User: What surface does this antibody Fv cover on its target, ketohydroxyglutarate aldolase from Methylobacterium?

Target: MSEVQVSVSIPDSDRFESTVQAASAIGLKVQDKLDILGVATGSISRSALGKLRDVPGVDSVEVQREVGIPARVR

Starting Fv: VH: QVQLVQSGAEVKKPGSSVKVSCKASGGNSTIYNISWVRQAPGQGLEWMGGIDLEDDTTNYAQKFQGRVTITADESTSTAYMELSSLRSEDTAVYYCARGPGHLPVALAIWGQGTMVTVSS VL: DIQMTQSPSTLSASVGDRVTITCRASRDVNLLLAWYQQKPGKAPKLLIYLASFLGSGVPSRFSGSGSGTEFTLTISSLQPDDFATYYCQQSAPGEPWTFGGGTKVEIK

The predicted pose of the binder on its target:
Amino acid sequence: MSEVQVSVSIPDSDRFESTVQAASAIGLKVQDKLDILGVATGSISRSALGKLRDVPGVDSVEVQREVGIPARVR
Amino acid sequence: QVQLVQSGAEVKKPGSSVKVSCKASGGNSTIYNISWVRQAPGQGLEWMGGIDLEDDTTNYAQKFQGRVTITADESTSTAYMELSSLRSEDTAVYYCARGPGHLPVALAIWGQGTMVTVSS
Amino acid sequence: DIQMTQSPSTLSASVGDRVTITCRASRDVNLLLAWYQQKPGKAPKLLIYLASFLGSGVPSRFSGSGSGTEFTLTISSLQPDDFATYYCQQSAPGEPWTFGGGTKVEIK
């Protein structure tokens, strides 16, 4: 089971908190709430991405890529 | 616009099984999730169970555990509910229903219902 | 299982009245509550989901509120078309879904 990091666009400021709460209720593990930007970030199961996109108030969901950069030895 | 079309009414004897089909057609006929809900004459709504095809899970109400089996065939956009060991109390209208889009939180699209009558 | 208790079981009101129906969950269901309208001989119709979001085509006189264990459906100005039975339903993850017992709204 894989989880992905996401950025969730919620442009309606009047509904930001309720939309984040709805997203959390369907499995988004919220990390940051950037209400001035209309964005919430967090992690969610890959299988739930389609569900998150359908939450009312969510404009878009962008999957953050985890880029594995090899550890540098100093 | 999507529609859920259920198989026709059935008359069954106690102790037998019934299998009701639910086919999604028109519009976006993808079944992301399907629930089965029954309603005995003059009674309220009773959730029996559901299947979520995106995470490949099935969940049943405790009352029906062991008697109900819910399955789906994605290639035909059809879900099925089989209820075994029927008794007269199982006489009801059986509905299939799908959530709003992918959301497994509510039932936005309902089939027309299938009357199942169990009588000796 | 999570038990859902609706009140009142029957309600009589006049056209134009504000109508309030309540639903209580035996455990915290977060925002995972829906409301349905059902008329005799018909399948239920989704009114509200995620506690407060209107279903498609639902008139704005319907509204939902609440979270956790207490929820309310409000009809701001009752219309003749609103004579029906109303059900709440929780969808908490990992739990069997459950409906409330229903509230029959009768127009005086």

Model: It covers two helical stretches, around Q21 and A25 and around K51 and D54, plus loop residues including V55 and P56. All structures and outcomes here are computed predictions, not measurements.

Numbering runs sequentially along each chain. Binder residues are marked VH or VL, and unmarked ones are the target's. Each candidate is made from and compared with the template, the best design so far.

User: What happens with VH H to R at position 102 and L to H at 103?

Model: The calculation strongly disfavors it. In the template, these CDR-H3 residues together cover G50, K51, D54 and V55. The candidate has no reliable pose, perhaps because arginine repels K51 or histidine replaces a useful nonpolar surface.

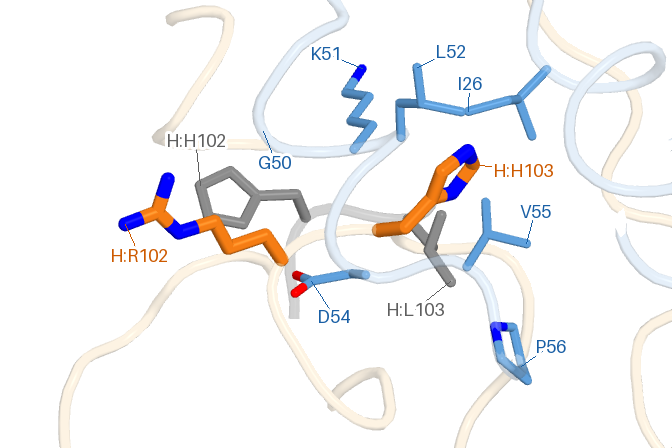
VH H102R and L103H near target K51, D54 and V55, with old side chains gray, new ones orange and target residues blue. Each close-up shows one of several predicted models, with close polar atoms joined by dashes; only those that persist from model to model count as bonds in the text.

User: And VL Y to D at position 49?

Model: It underperforms in silico. The framework tyrosine rests against P56, while aspartate makes no stable contact. A short, charged group is probably a poor partner for the proline ring.

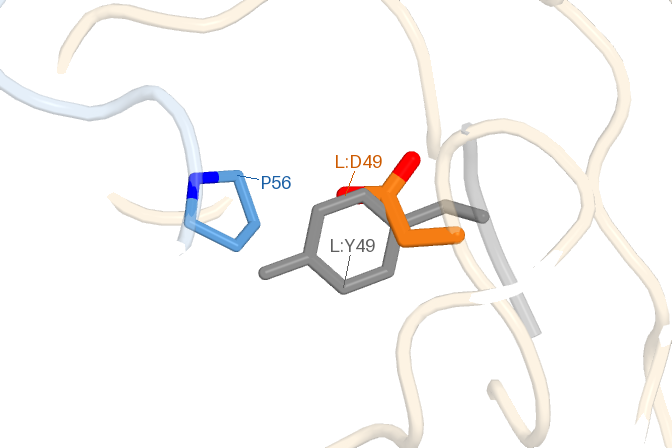
VL Y49D beside target P56.

User: VL N to D at position 30, with L to N at 50?

Model: This is computed to be very unfavorable. VL N30 in CDR-L1 lies against A25, and VL L50 in CDR-L2 against P56. The candidate cannot be placed confidently, possibly because greater polarity suits these nonpolar partners poorly.

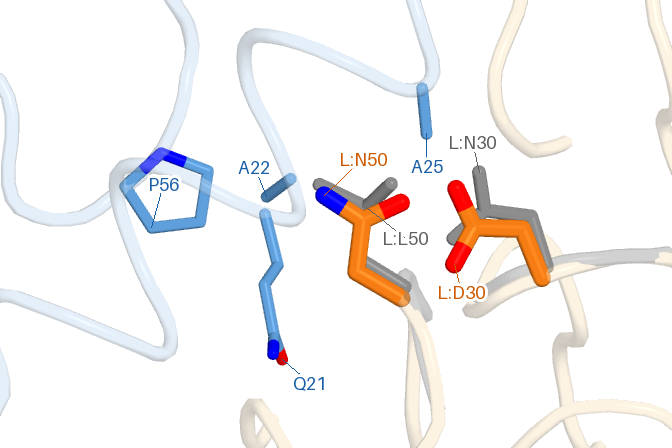
VL N30D and L50N, overlaid on the earlier pose, near target A25 and P56.

User: What about L to F at both VH position 103 and VL position 32?

Model: It underperforms badly in silico. The VH leucine meets K51, D54 and V55, and the VL leucine meets A25. No dependable pose emerges, suggesting that at least one site cannot accommodate a ring.

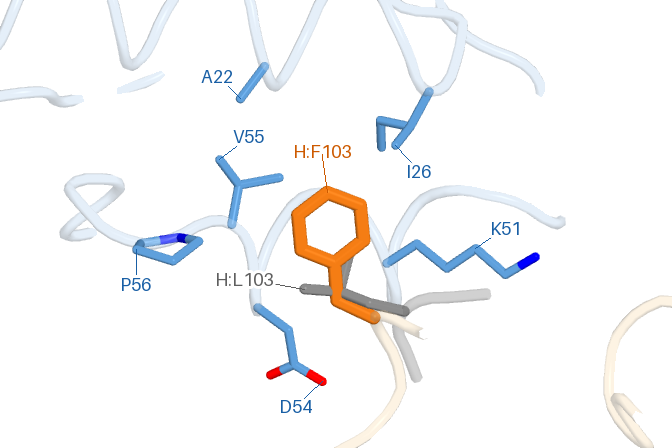
VH L103F near target K51, D54 and V55.

User: VH N to D at position 28, with VL P to K at 93?

Model: The calculation favors this candidate, which becomes the template. VH position 28 in CDR-H1 has no consistent contact either way. In CDR-L3, lysine grazes A25, I26 and G27, where proline had no lasting contact. Such light touches explain little, and neither change can be credited alone.

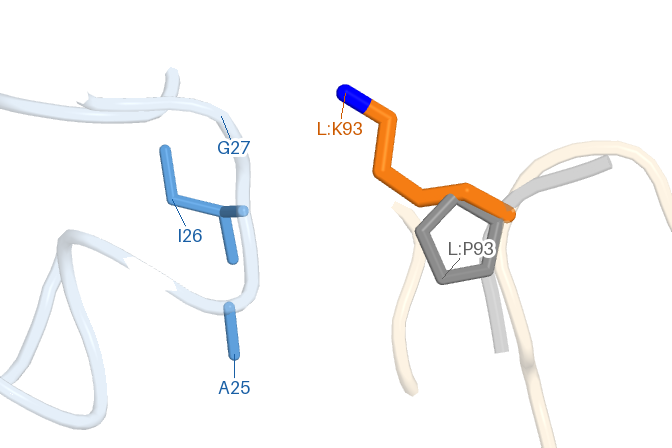
VL P93K beside target A25, I26 and G27.

User: VH G to L at position 101, with VL L to Y at 31?

Model: The pair is computed to be unfavorable. VH L101 presses on D54, which glycine only brushed, and VL Y31 adds a hydrogen bond to the existing Q21 contact. Neighbors gain contacts too, so the contacts do not explain the setback.

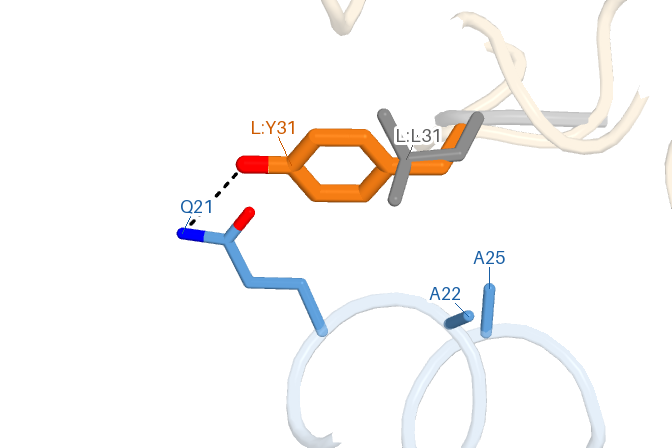
VL L31Y near target Q21, A22 and A25.

User: VH D to Y at position 52 and H to N at 102?

Model: This candidate underperforms in silico. Tyrosine still touches K51 but gives up the aspartate's salt bridge from CDR-H2. Asparagine keeps the histidine's K51 contact and backbone hydrogen bond with D54, but loses packing against G50 and D54. Either loss could matter, as could lost contacts with S47 and A25 elsewhere.

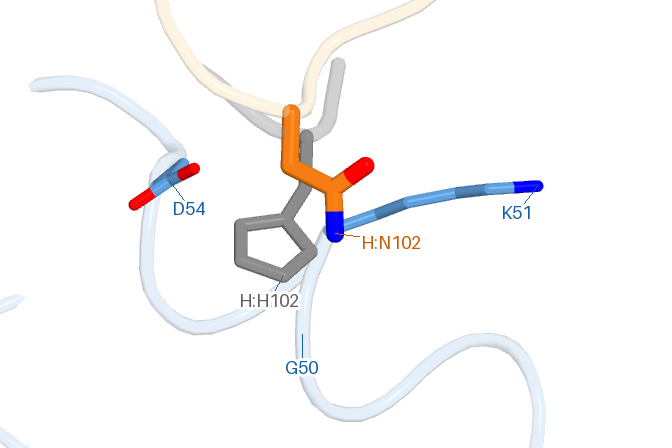
VH H102N near target G50, K51 and D54.

User: VL F to S at position 53?

Model: It outperforms in silico and becomes the template. This CDR-L2 phenylalanine touched R15, A22 and P56. Serine keeps only P56, while VL L31 now reaches A22. Removing the ring may let neighboring residues settle against the helix.

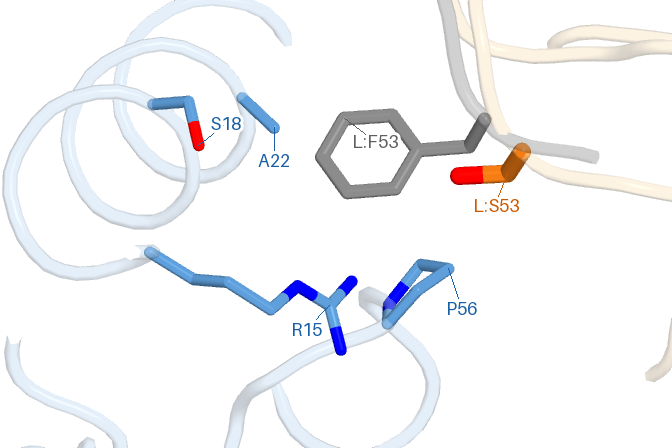
VL F53S near target R15, A22 and P56.

User: VH H to Q at position 102, with VL Y to M at 49?

Model: The calculation disfavors this by a wide margin. Glutamine keeps G50, K51 and the backbone hydrogen bond but no longer packs against D54. Methionine still meets P56. One or both rings may supply a fit that flexible chains cannot, though the contacts barely account for so large a drop.

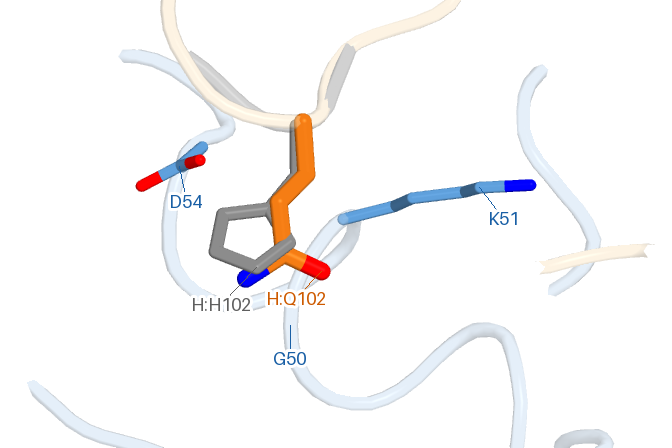
VH H102Q near target G50, K51 and D54.

User: VH D to N at position 52, with VL L to S at 32?

Model: That is computed to be highly unfavorable. It removes a charge that pairs with K51 and shrinks the leucine covering A25. Either could explain why no convincing pose is found.

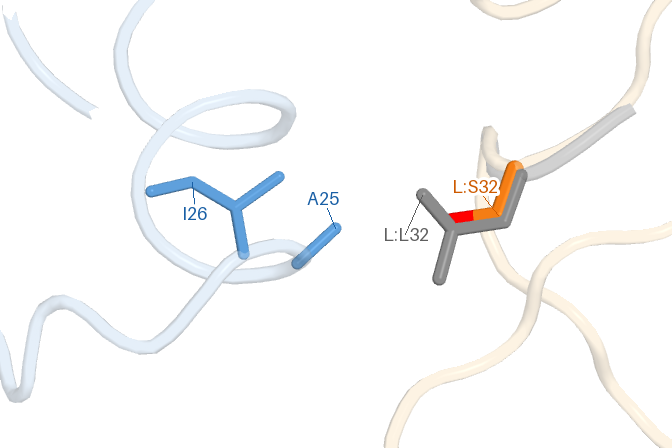
VL L32S, overlaid on the earlier pose, near target A25 and I26.

User: VL S to I at position 53?

Model: The result is essentially neutral in silico, so serine stays. Both residues touch P56. The earlier gain here therefore seems to come from losing the bulky ring rather than adding a hydroxyl.

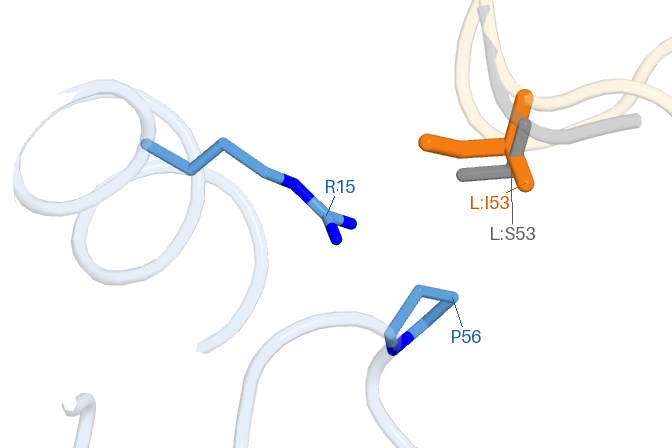
VL S53I near target R15 and P56.

User: VH L to I at position 103, with VL L to E at 31?

Model: It is heavily disfavored by the calculation. The template's leucines cover K51, D54 and V55 from VH, and Q21 and A22 from VL. The candidate's pose is uncertain. Isoleucine's different branching may fit poorly, or glutamate may bury a charge beside A22.

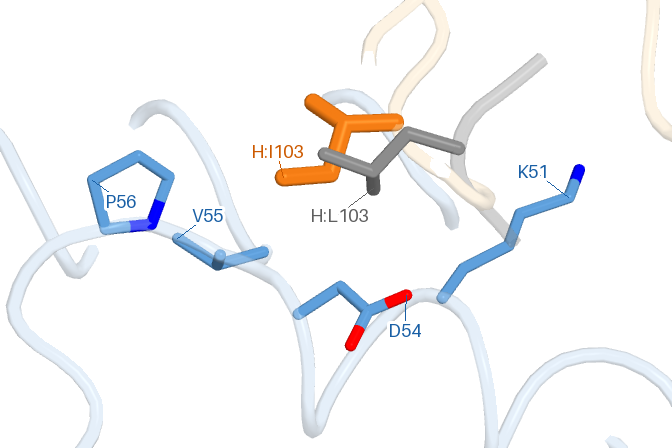
VH L103I near target K51, D54 and V55.

User: VH E to D at position 54 and H to Y at 102?

Model: The candidate underperforms markedly in silico. VH E54 in CDR-H2 forms a salt bridge with K51, whereas the aspartate here only skims S47 and K51. Tyrosine keeps the histidine's contacts, though its larger ring might shift the fit.

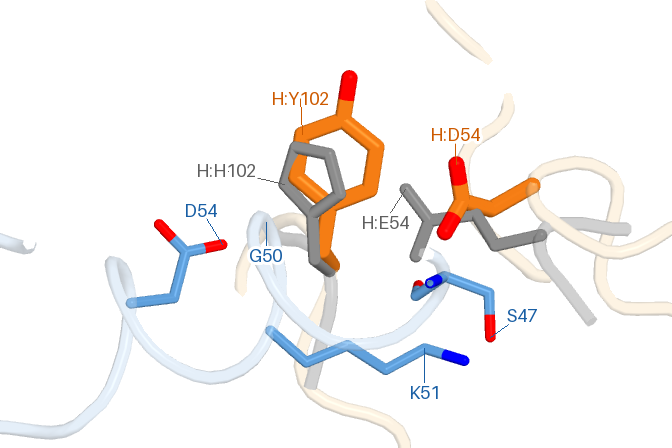
VH E54D and H102Y near target S47, G50, K51 and D54.

User: VH D to W at position 52, with VL K to Q at 93?

Model: The calculation strongly disfavors the pair. Glutamine goes beyond lysine's glancing touch, packing against I26 and hydrogen bonding to its backbone. Tryptophan, however, loses the K51 salt bridge and finds no stable contact, which plausibly outweighs that gain.

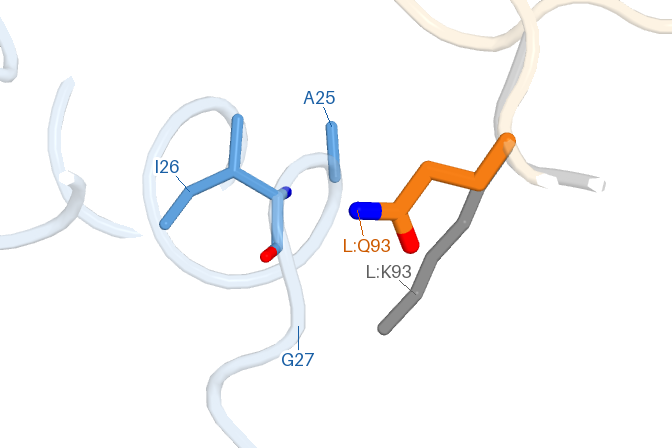
VL K93Q beside target A25, I26 and G27.

User: VH G to E at position 101 and V to F at 105?

Model: This is computed to be very unfavorable. The original CDR-H3 residues just brush D54 and I26, respectively, and the candidate has no trustworthy pose. Glutamate may repel D54, or the added bulk may distort the loop.

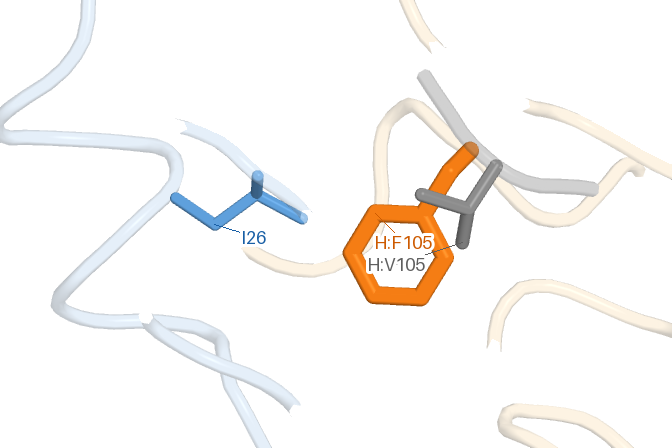
VH V105F, overlaid on the earlier pose, near target I26.

User: VL N to D at position 30 and L to Q at 32?

Model: It underperforms severely in silico. Both template residues contact A25, and VL N30 also hydrogen bonds to Q21. No reliable pose results, possibly because charge and polarity are costly beside the alanine's methyl group.

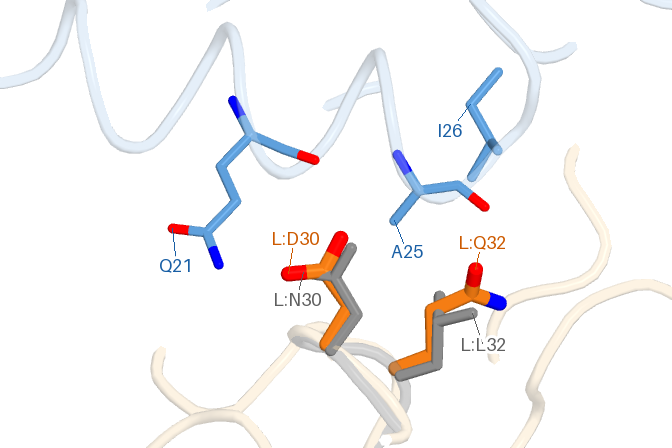
VL N30D and L32Q, overlaid on the earlier pose, near target Q21 and A25.

User: VH E to D at position 54, with VL L to M at 31?

Model: This is favored by the calculation and becomes the template. Aspartate keeps the K51 salt bridge this time, so its earlier loss probably depended on the accompanying tyrosine. Methionine touches Q21 and A22 as leucine did. The contacts explain neither the gain nor which change provides it.

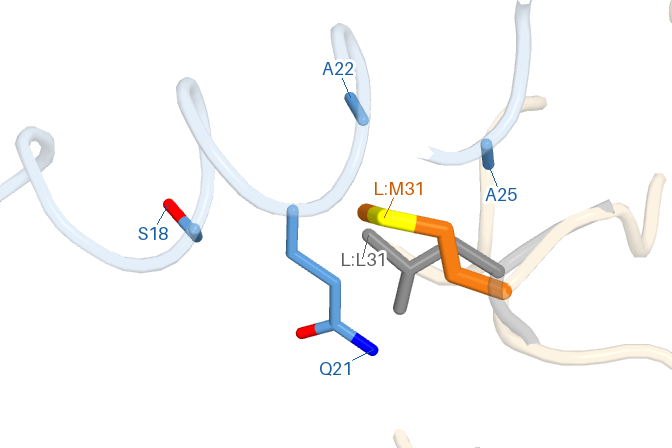
VL L31M near target Q21 and A22.

User: VL M to F at position 31?

Model: It is computed to be far less favorable. Phenylalanine keeps Q21 but loses A22, and the hydrogen bond from VL N30 to Q21 disappears. A rigid ring seems to fit this helix poorly, consistent with the earlier tyrosine candidate.

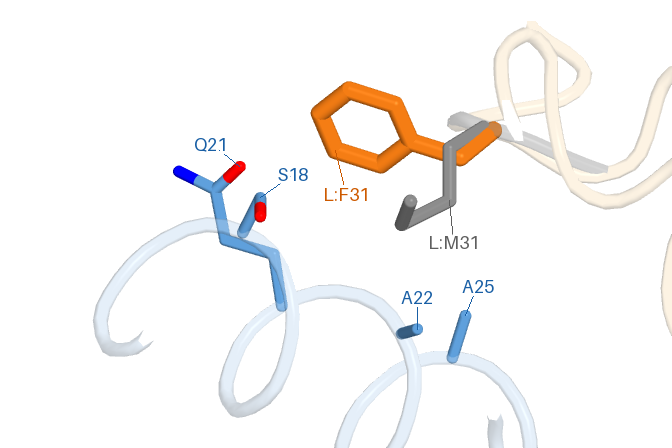
VL M31F near target Q21, A22 and A25.

User: Which design comes out best?

Model: The current template, which far outperforms the start in silico and has a confidently predicted interface. It carries VH D28 and D54, and VL M31, S53 and K93.

Final Fv: VH: QVQLVQSGAEVKKPGSSVKVSCKASGGDSTIYNISWVRQAPGQGLEWMGGIDLDDDTTNYAQKFQGRVTITADESTSTAYMELSSLRSEDTAVYYCARGPGHLPVALAIWGQGTMVTVSS VL: DIQMTQSPSTLSASVGDRVTITCRASRDVNMLLAWYQQKPGKAPKLLIYLASSLGSGVPSRFSGSGSGTEFTLTISSLQPDDFATYYCQQSAKGEPWTFGGGTKVEIK

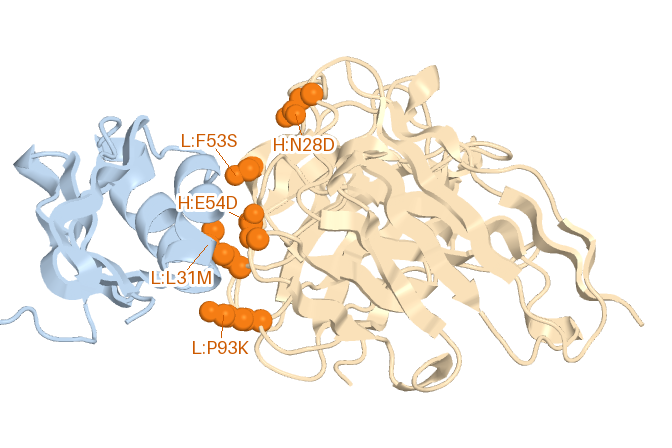
The final complex, with the target pale blue, the binder pale orange and side chains that differ from the start as orange spheres.

User: So what does this target want from a binder?

Model: The predictions favor acidic side chains at VH positions 52 and 54 to pair with K51. Beside them, VH H102, L103 and P104 cover the stretch from G50 to V55. Every candidate replacing VH D52, H102 or L103 underperforms, though always with a second change present.

On the other helix, they favor neutral, polar VL N30 to hydrogen bond with Q21, an aliphatic chain such as VL M31 against Q21 and A22, and nonpolar VL L32 over A25. At P56, they favor the ring of VL Y49 and nonpolar VL L50, with serine or isoleucine at VL position 53.

They argue against aromatic rings at VL positions 31 and 53, acids facing A25 or P56, and extra bulk in CDR-H3. Added contacts alone do not ensure stronger predicted binding.